# Antibody Fv variants against a DUF427 domain-containing protein

Target, a DUF427 domain-containing protein: MKAVWKGATLAESEKTAVVENNHYFPPDSINKEYFRGSDKHTICPWKGKASYYHIIVGDQLNADAAWYYPAPKKAAAHIKNYLAFWHGVEVRE

Starting Fv, with each chain numbered sequentially: VH: QVELVQSGAEVKKPGESLKISCKGSGYTFTKYYMGWVRQAPGKGLEWMGEILPEISETEYSPSFQGQVTISADKSISTAYLQWSSLKASDTAMYYCARIILRNRAMDYWGQGTLVTVSS VL: DIALTQPASVSGSPGQSITISCTGTSSDVMNPIGLSWYQQHPGKAPKLMIYEASKRPSGVSNRFSGSKSGNTASLTISGLQAEDEADYYCSSAIFLLRIMVFGGGTKLTVL

In silico complex, binder last:
């Protein structure tokens, strides 16, 4: 699986977890130079508190385009720190 | 033609408030971070923090968290560094610098604002 | 911990080459994309000399070169001139944490 935006490979792994139709990438599968910490947080009732990253490719910003759970609830422990993508990030084989 | 112009030197007493400014011109202000860098007399450079004006998001060095406020006014392409209560140890030169999104290089710097805090 | 270590001073004679080192505490601190070098003359604002570990901005002399090996970045100045006498700072961006750090600075003396 690959996560791609504006021609950049953000993450690549054969070991993604699929939860609610989202591919969650292992934290060691990302190219860290594209990611920036975000102040955004959301609450999922069963996964817990999500944190977000912005994505930057060249001079282009995709705000809050990745999320992860640094301290997930029990039912989501298997995706702890795994990253999922939205906001036009292409996820493909 | 990129230019960062900072407000003039300040002489203050401990406990006073201060807000200094950095106006950017010659580029799209909201497409770069604006950073603030402190240099105490005879000392090195210290990254204090930054703002991304497009989304009004700030980040602070742990050493300066809670000590200063960084803000920006997009309508006049200006960033600010603000103290609510100055200390003598705030005596320093303060630079603003434009930070490139991709590589975080500080490619253009303001001329500096000298802040002197003494009784 | 997140830190960059530079020697306090280096010296060289006109025409010689010198190298200033910058050593980080981990590989995350030493991502080459986020590594920069700055020159500062007394009373002046810093000037960007090297970015992305080894790239020169337009207008910077090719006497200045940058490299990285392991957790050590190096700034090399060839053909030393009196005007190169200044303070030099490395910097690093830790992208995931939105943190930037400077090294302590190196005073270059041209004798």
């Amino acid at each position: 699986m690959k996560a791609v935006w504006k021609g950049a490979t953000l993450a690549e792994s054969e070991k993604t977890a699929v939860v609610e139709n989202n591919h969650y990438f292992p934290p060691d599968s990302i190219n860290k130079e594209y990611f920036r910490g975000s102040d955004k947080h959301t609450i999922c009732p069963w996964k817990g508190k999500a944190s977000y990253y912005h994505i930057i490719v060249g001079d282009q910003l995709n705000a809050d385009a990745a999320w992860y759970y640094p301290a997930p609830k029990k039912a989501a422990a298997h995706i702890k720190n795994y990253l999922a993508f939205w906001h036009g990030v292409e996820v493909r084989e | 033609q990129v230019e960062l112009v900072q407000s003039g030197a300040e002489v203050k007493k401990p406990g006073e408030s201060l807000k200094i400014s950095c106006k950017g011109s010659g580029y799209t202000f909201t497409k770069y971070y604006m950073g603030w860098v402190r240099q105490a007399p005879g000392k090195g450079l210290e990254w204090m923090g930054e703002i991304l004006p497009e989304i009004s998001e700030t980040e602070y060095s742990p050493s300066f968290q809670g000590q200063v406020t960084i803000s920006a006014d997009k309508s006049i392409s200006t960033a600010y560094l603000q103290w609510s209560s100055l200390k003598a140890s705030d005596t320093a030169m303060y630079y603003c610098a434009r930070i490139i999104l991709r590589n975080r290089a500080m490619d253009y710097w303001g001329q500096g604002t000298l802040v002197t805090v003494s009784s | 911990d997140i830190a960059l270590t530079q020697p306090a001073s280096v010296s060289g004679s006109p025409g010689q080459s010198i190298t200033i080192s910058c050593t980080g505490t981990s590989s995350d601190v030493m991502n080459p994309i986020g590594l920069s070098w700055y020159q500062q003359h007394p009373g002046k604002a810093p000037k960007l000399m090297i970015y992305e570990a080894s790239k020169r901005p337009s207008g910077v002399s090719n006497r200045f070169s940058g490299s990285k090996s392991g957790n050590t970045a190096s700034l090399t100045i060839s053909g030393l001139q009196a005007e190169d006498e200044a303070d030099y700072y490395c910097s690093s961006a830790i992208f995931l944490l939105r943190i930037m750090v400077f090294g302590g600075g190196t005073k270059l003396t041209v004798l």

All structures and effects on binding described here came from a prediction model, not from laboratory experiments.

## Heavy E57S

With heavy E57S in place, predicted binding was weaker than for the parent (the best design so far, here the starting Fv). In CDR-H2, E57 had packed against target D39 and H54, hydrogen bonding to H54 and the D39 backbone. Serine only grazed H54, probably being too short to reach further, and new packing of heavy I55 on target A63 did not compensate.

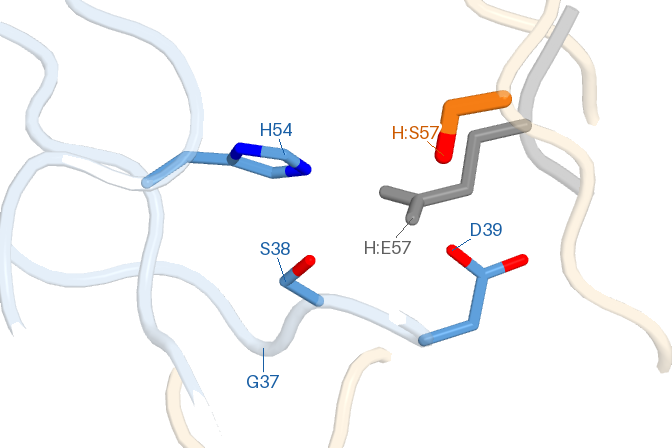
Heavy E57S, with the old side chain in gray, the new one in orange and target residues, including D39 and H54, in blue. Dashes in these pictures mark polar contacts in a single prediction; the description keeps to bonds found in a majority of the models.

## Light R98Y

Given light R98Y, the model expected diminished binding. This CDR-L3 arginine had lain against target R36 and G37, with a hydrogen bond to the G37 backbone and a salt bridge to target D39. Tyrosine retained only the packing, and the backbone hydrogen bond from light L96 to G37 also disappeared. Packing alone seemed insufficient here.

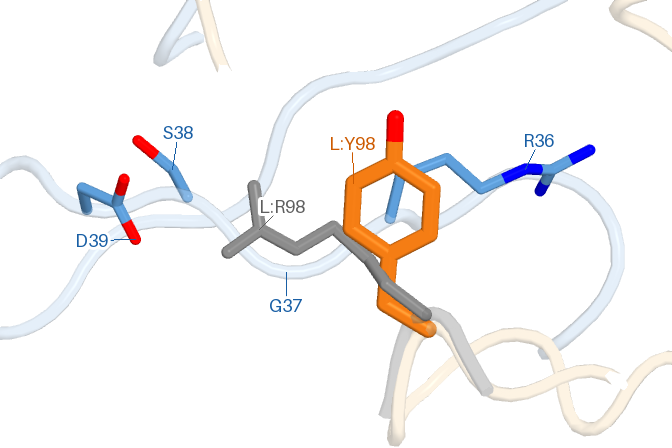
Light R98Y beside target R36, G37 and D39.

## Light L96D

Light L96D amounted to a large downgrade in predicted binding. The CDR-L3 leucine had rested on target K32, F35 and Y53 and paired its backbone with target G37. Aspartate made only glancing contacts, and heavy L101, light D28 and light F95 lost interactions too. A carboxylate was probably too costly to strip of water against this largely aromatic patch.

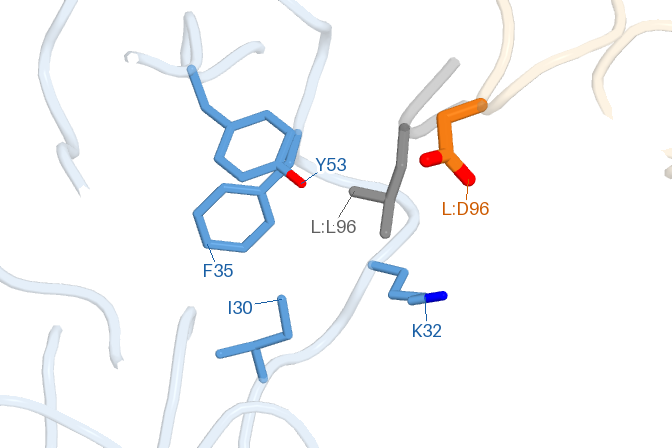
Light L96D with target K32, F35 and Y53.

## Heavy L101R, light M30G and light N31D

With heavy L101R, light M30G and light N31D in place, predicted binding was far weaker than for the parent. Heavy L101, in CDR-H3, had packed against target I56 and D59 and hydrogen bonded through its backbone to target R36. In CDR-L1, M30 had made no consistent contact and N31 had only brushed target E33. The variant could not be placed reliably on the target. Losing the leucine's nonpolar packing was a plausible cause, but no edit was isolated.

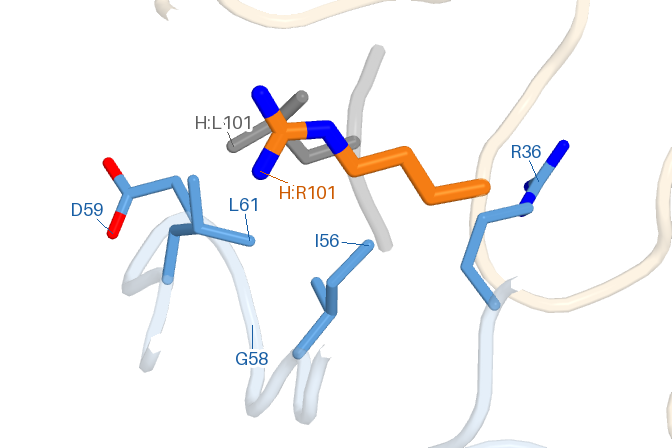
Heavy L101R with target R36, I56 and D59.

## Heavy E57D

Given heavy E57D, the model expected essentially unaltered binding, and the parent was retained. Aspartate gave up the packing on target D39 and the hydrogen bond to its backbone, while remaining near its negative charge. Unlike serine, it still packed against and hydrogen bonded to target H54, suggesting that the histidine was the more important partner.

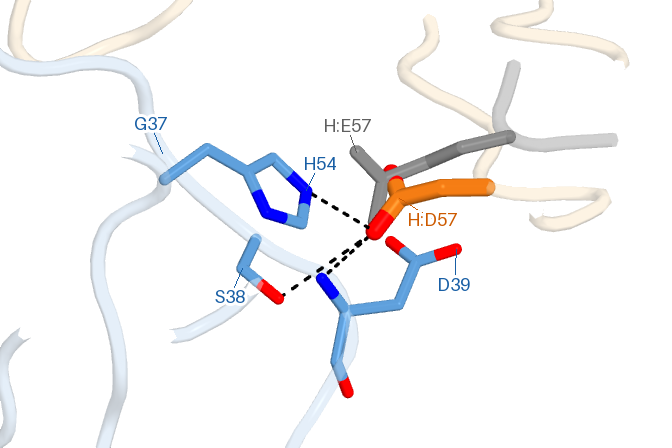
Heavy E57D near target D39 and H54.

## Heavy L52F, heavy L101Q and light D28L

Together, heavy L52F, heavy L101Q and light D28L were a large downgrade to modelled binding. In the parent, L52 of CDR-H2 had contacted target L61, heavy L101 had covered target I56 and D59, and D28 of CDR-L1 had formed a salt bridge with target K32. No dependable binding arrangement emerged. Added bulk, added polarity or the removed charge could each have contributed.

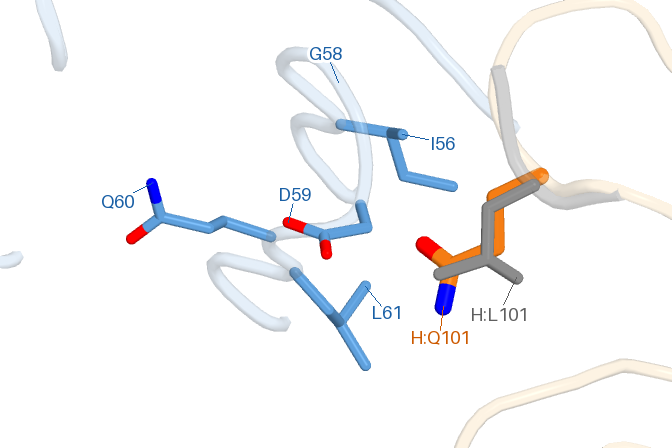
Heavy L101Q, with the variant laid onto the parent's pose, near target I56, D59 and L61.

## Heavy Y33F, light N31D and light G34A

With heavy Y33F, light N31D and light G34A in place, computed binding was about the same as for the parent, and the edits were not kept. Y33, in CDR-H1, had grazed target R36 and I56, light N31 had grazed target E33, and light G34 had lacked a regular partner. None of the replacements made lasting contact. Heavy I55 stopped packing on target H54, while heavy E59 and R104 no longer sat near like charges on the target, changes that may have offset each other.

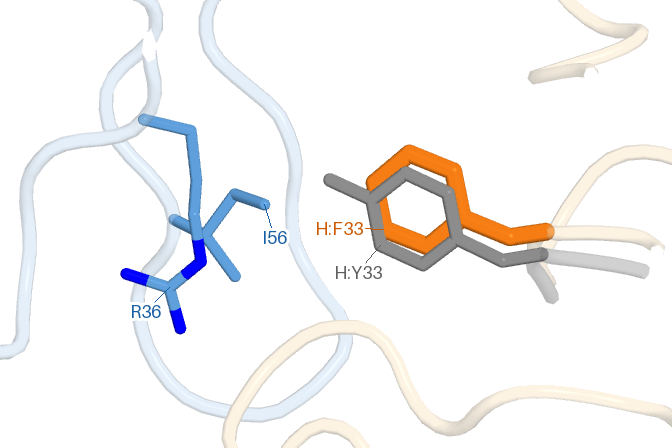
Heavy Y33F beside target R36 and I56.

## Heavy L52Q, heavy L101H and light N31G

Given heavy L52Q, heavy L101H and light N31G, the model expected greatly diminished binding. Polar side chains replaced the leucines that had packed on target L61, I56 and D59, glycine replaced a marginal contact with target E33, and the complex could not be modelled with confidence. Every variant replacing heavy L101 had now fared this way, suggesting a need for a nonpolar side chain there, although other edits always accompanied it.

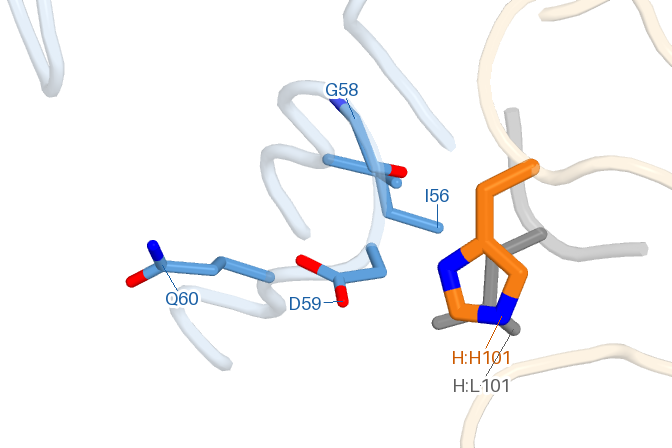
Heavy L101H with target I56, G58 and D59.

## Light F95R

Light F95R represented a downgrade to predicted binding. In CDR-L3, F95 had packed against target E33 and R36. Arginine kept both contacts and added packing on target F35 and a hydrogen bond to the E33 backbone, while heavy L101 lost contact with target D59. Placing a positive charge against R36 may have cost more than the added contacts returned.

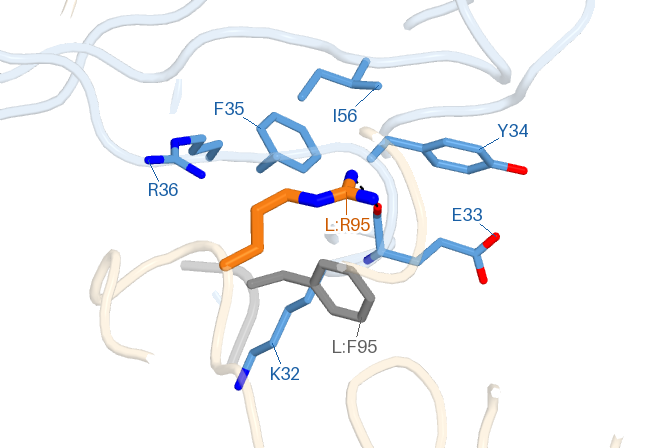
Light F95R among target E33, F35 and R36.

## Light R98H

With light R98H in place, modelled binding roughly matched that of the parent, which was retained. Histidine lost the salt bridge to target D39 and the packing on target G37, but still lay against target R36 and hydrogen bonded to the G37 backbone. Tyrosine had lacked that hydrogen bond, so it appeared to matter more than the salt bridge.

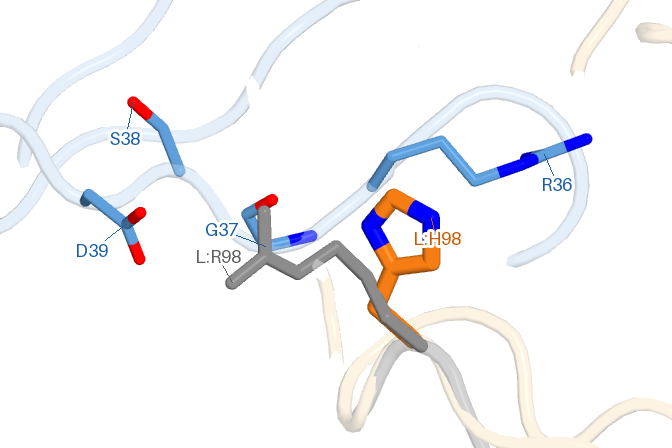
Light R98H beside target R36, G37 and D39.

## Light F95N

Given light F95N, the model expected greatly improved binding, and this variant became the parent. Asparagine gave up the packing on target E33 but stayed against target R36, hydrogen bonded to it, and paired its backbone with target G37. R36 also gained a salt bridge with heavy E50 and both packing and a hydrogen bond with heavy Y33. Its bond to the heavy L101 backbone was lost, as was the salt bridge between light D28 and target K32. A small neutral amide apparently let R36 settle into a polar site between the chains, which neither phenylalanine nor arginine had allowed.

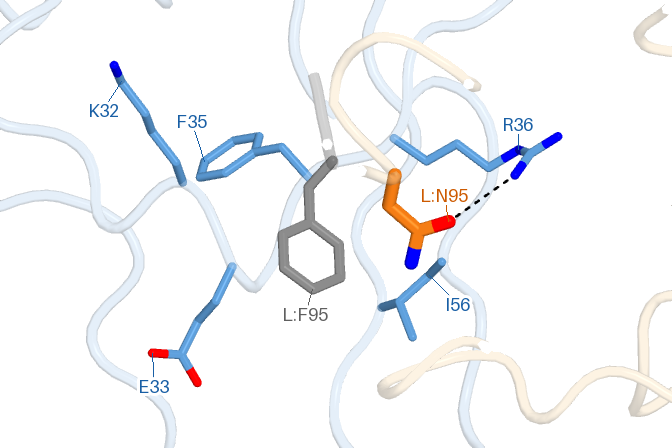
Light F95N among target E33, F35 and R36.

## Light I33N

Light I33N was a downgrade to computed binding relative to the new parent. The CDR-L1 isoleucine had packed against target E33, which asparagine scarcely reached, and light R98 lost its hydrogen bond to the target G37 backbone. A nonpolar side chain probably made a better cover for the aliphatic part of the glutamate.

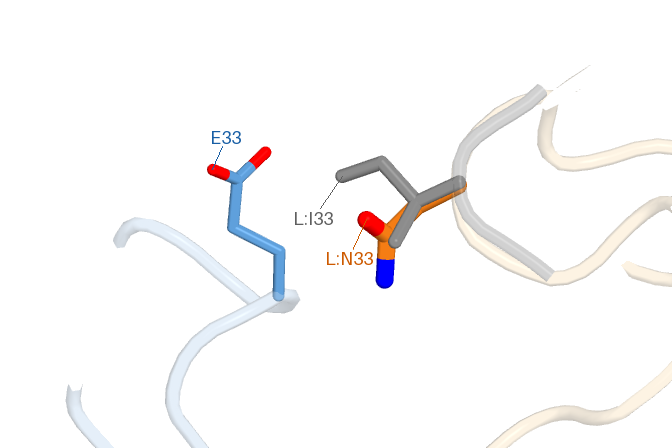
Light I33N next to target E33.

## Light L96I

With light L96I in place, predicted binding was about the same, and the parent was unchanged. Isoleucine preserved the packing on target K32, F35 and Y53 and the backbone hydrogen bonds to target F35 and G37, although heavy L101 lost contact with target D59. The patch seemed to accept either aliphatic shape.

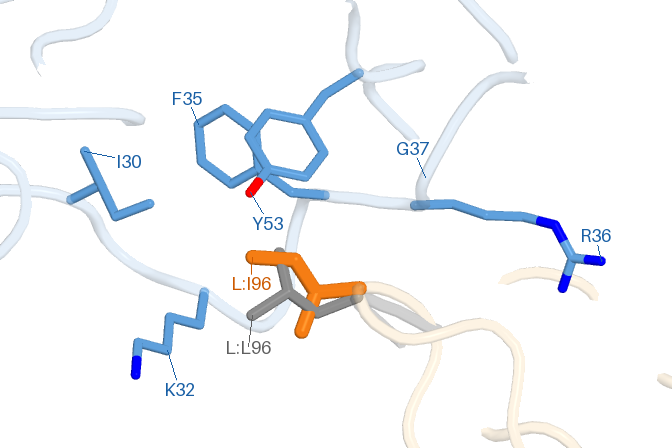
Light L96I against target K32, F35, G37 and Y53.

## Light I33L, I94D and L96I

Given light I33L, I94D and L96I, the model expected improved binding, and all three edits were carried forward. Light L33 packed on target E33 as isoleucine had, and CDR-L3 position 94 had no persistent target contact before or after. Light I96 kept the leucine's packing and its backbone bond to target G37, but not the one to target F35. These contacts did not explain the gain. Since L96I alone had been neutral, the benefit presumably arose from one of the other edits or from the combination.

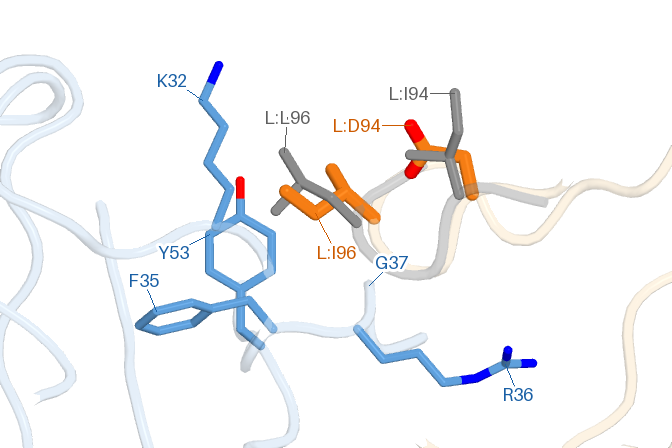
Light L96I and I94D, with target K32, F35, R36 and Y53.

## Heavy P53V

Heavy P53V counted as an upgrade to predicted binding and was incorporated into the parent. Neither residue at this CDR-H2 position made consistent contact with the target, and light I96 lost its backbone hydrogen bond to target G37, so the contacts offered no explanation. Removing proline's backbone constraint may have eased the loop carrying heavy L52, I55 and E57.

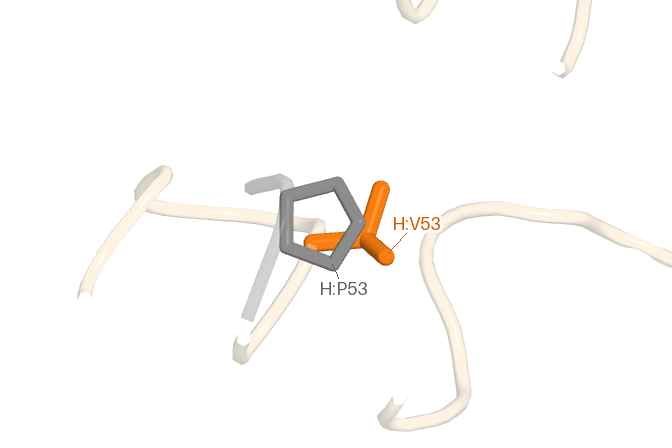
Heavy P53V, with no target residue close enough to be drawn.

## Heavy K31R

With heavy K31R in place, computed binding was similar to that of the parent, and lysine was kept. Both residues packed against target D59 from CDR-H1. Exchanging one long, positively charged side chain for another apparently offered the target nothing new.

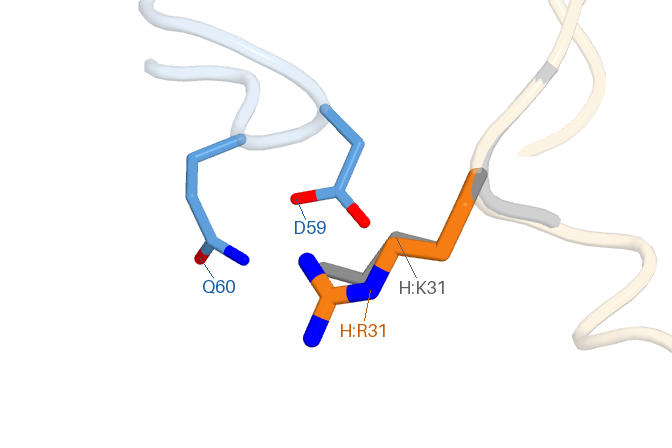
Heavy K31R near target D59 and Q60.

## Light I96L

Given light I96L, the model expected largely unaltered binding, and isoleucine was kept. Leucine packed on the same target residues, K32, F35 and Y53, and restored backbone hydrogen bonds to target F35 and G37, while heavy I55 gained contact with target A63. The lack of a clear benefit suggested that nonpolar packing mattered more here than those bonds.

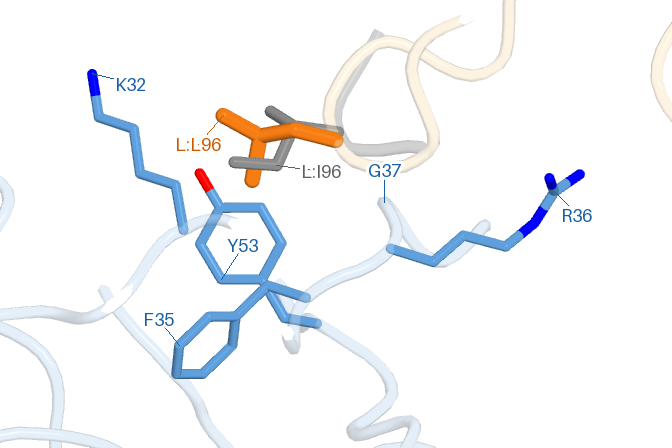
Light I96L against target K32, F35, G37 and Y53.

## Heavy P53V with light I33L, I94D, F95N and L96I

The best design overall combined heavy P53V with light I33L, I94D, F95N and L96I. Its predicted binding was far better than that of the starting Fv, and its interface was modelled with confidence.

Final Fv: VH: QVELVQSGAEVKKPGESLKISCKGSGYTFTKYYMGWVRQAPGKGLEWMGEILVEISETEYSPSFQGQVTISADKSISTAYLQWSSLKASDTAMYYCARIILRNRAMDYWGQGTLVTVSS VL: DIALTQPASVSGSPGQSITISCTGTSSDVMNPLGLSWYQQHPGKAPKLMIYEASKRPSGVSNRFSGSKSGNTASLTISGLQAEDEADYYCSSADNILRIMVFGGGTKLTVL

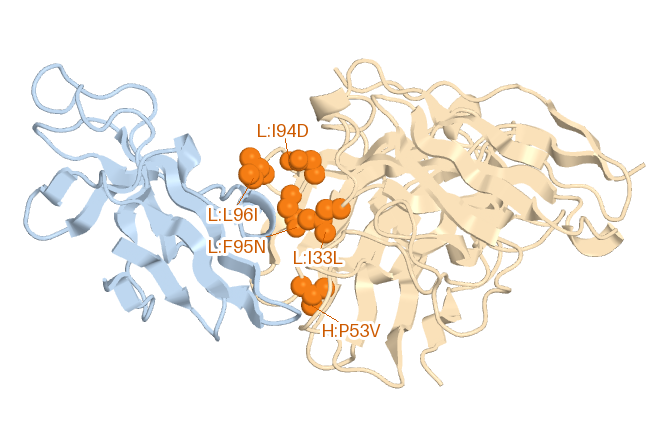
The whole final complex, with the target in pale blue, the binder in pale orange and side chains that differ from the start as orange spheres.

## What the predictions favored

The predictions favored a polar site around target R36, formed by a small amide at light 95, a tyrosine at heavy 33 and a carboxylate at heavy 50. Phenylalanine at heavy 33 was tolerated, but was tried only before this site formed. Nearby, light 98 was best served by a hydrogen bond donor reaching the target G37 backbone, either arginine or histidine, and heavy 57 by glutamate or aspartate engaging target H54.

Around these polar contacts, aliphatic side chains were preferred: leucine or isoleucine at light 96 against target K32, F35 and Y53, and at light 33 against target E33. Heavy L101 on target I56 and heavy L52 and I55 on target L61 completed the packing, though none was tested alone. Valine was favored over proline at heavy 53 despite making no direct contact.

The edits to avoid, according to the predictions, were aspartate at light 96, bulky or positive residues at light 95, asparagine at light 33, tyrosine at light 98, serine at heavy 57, and combinations that placed a polar or charged residue at heavy 101.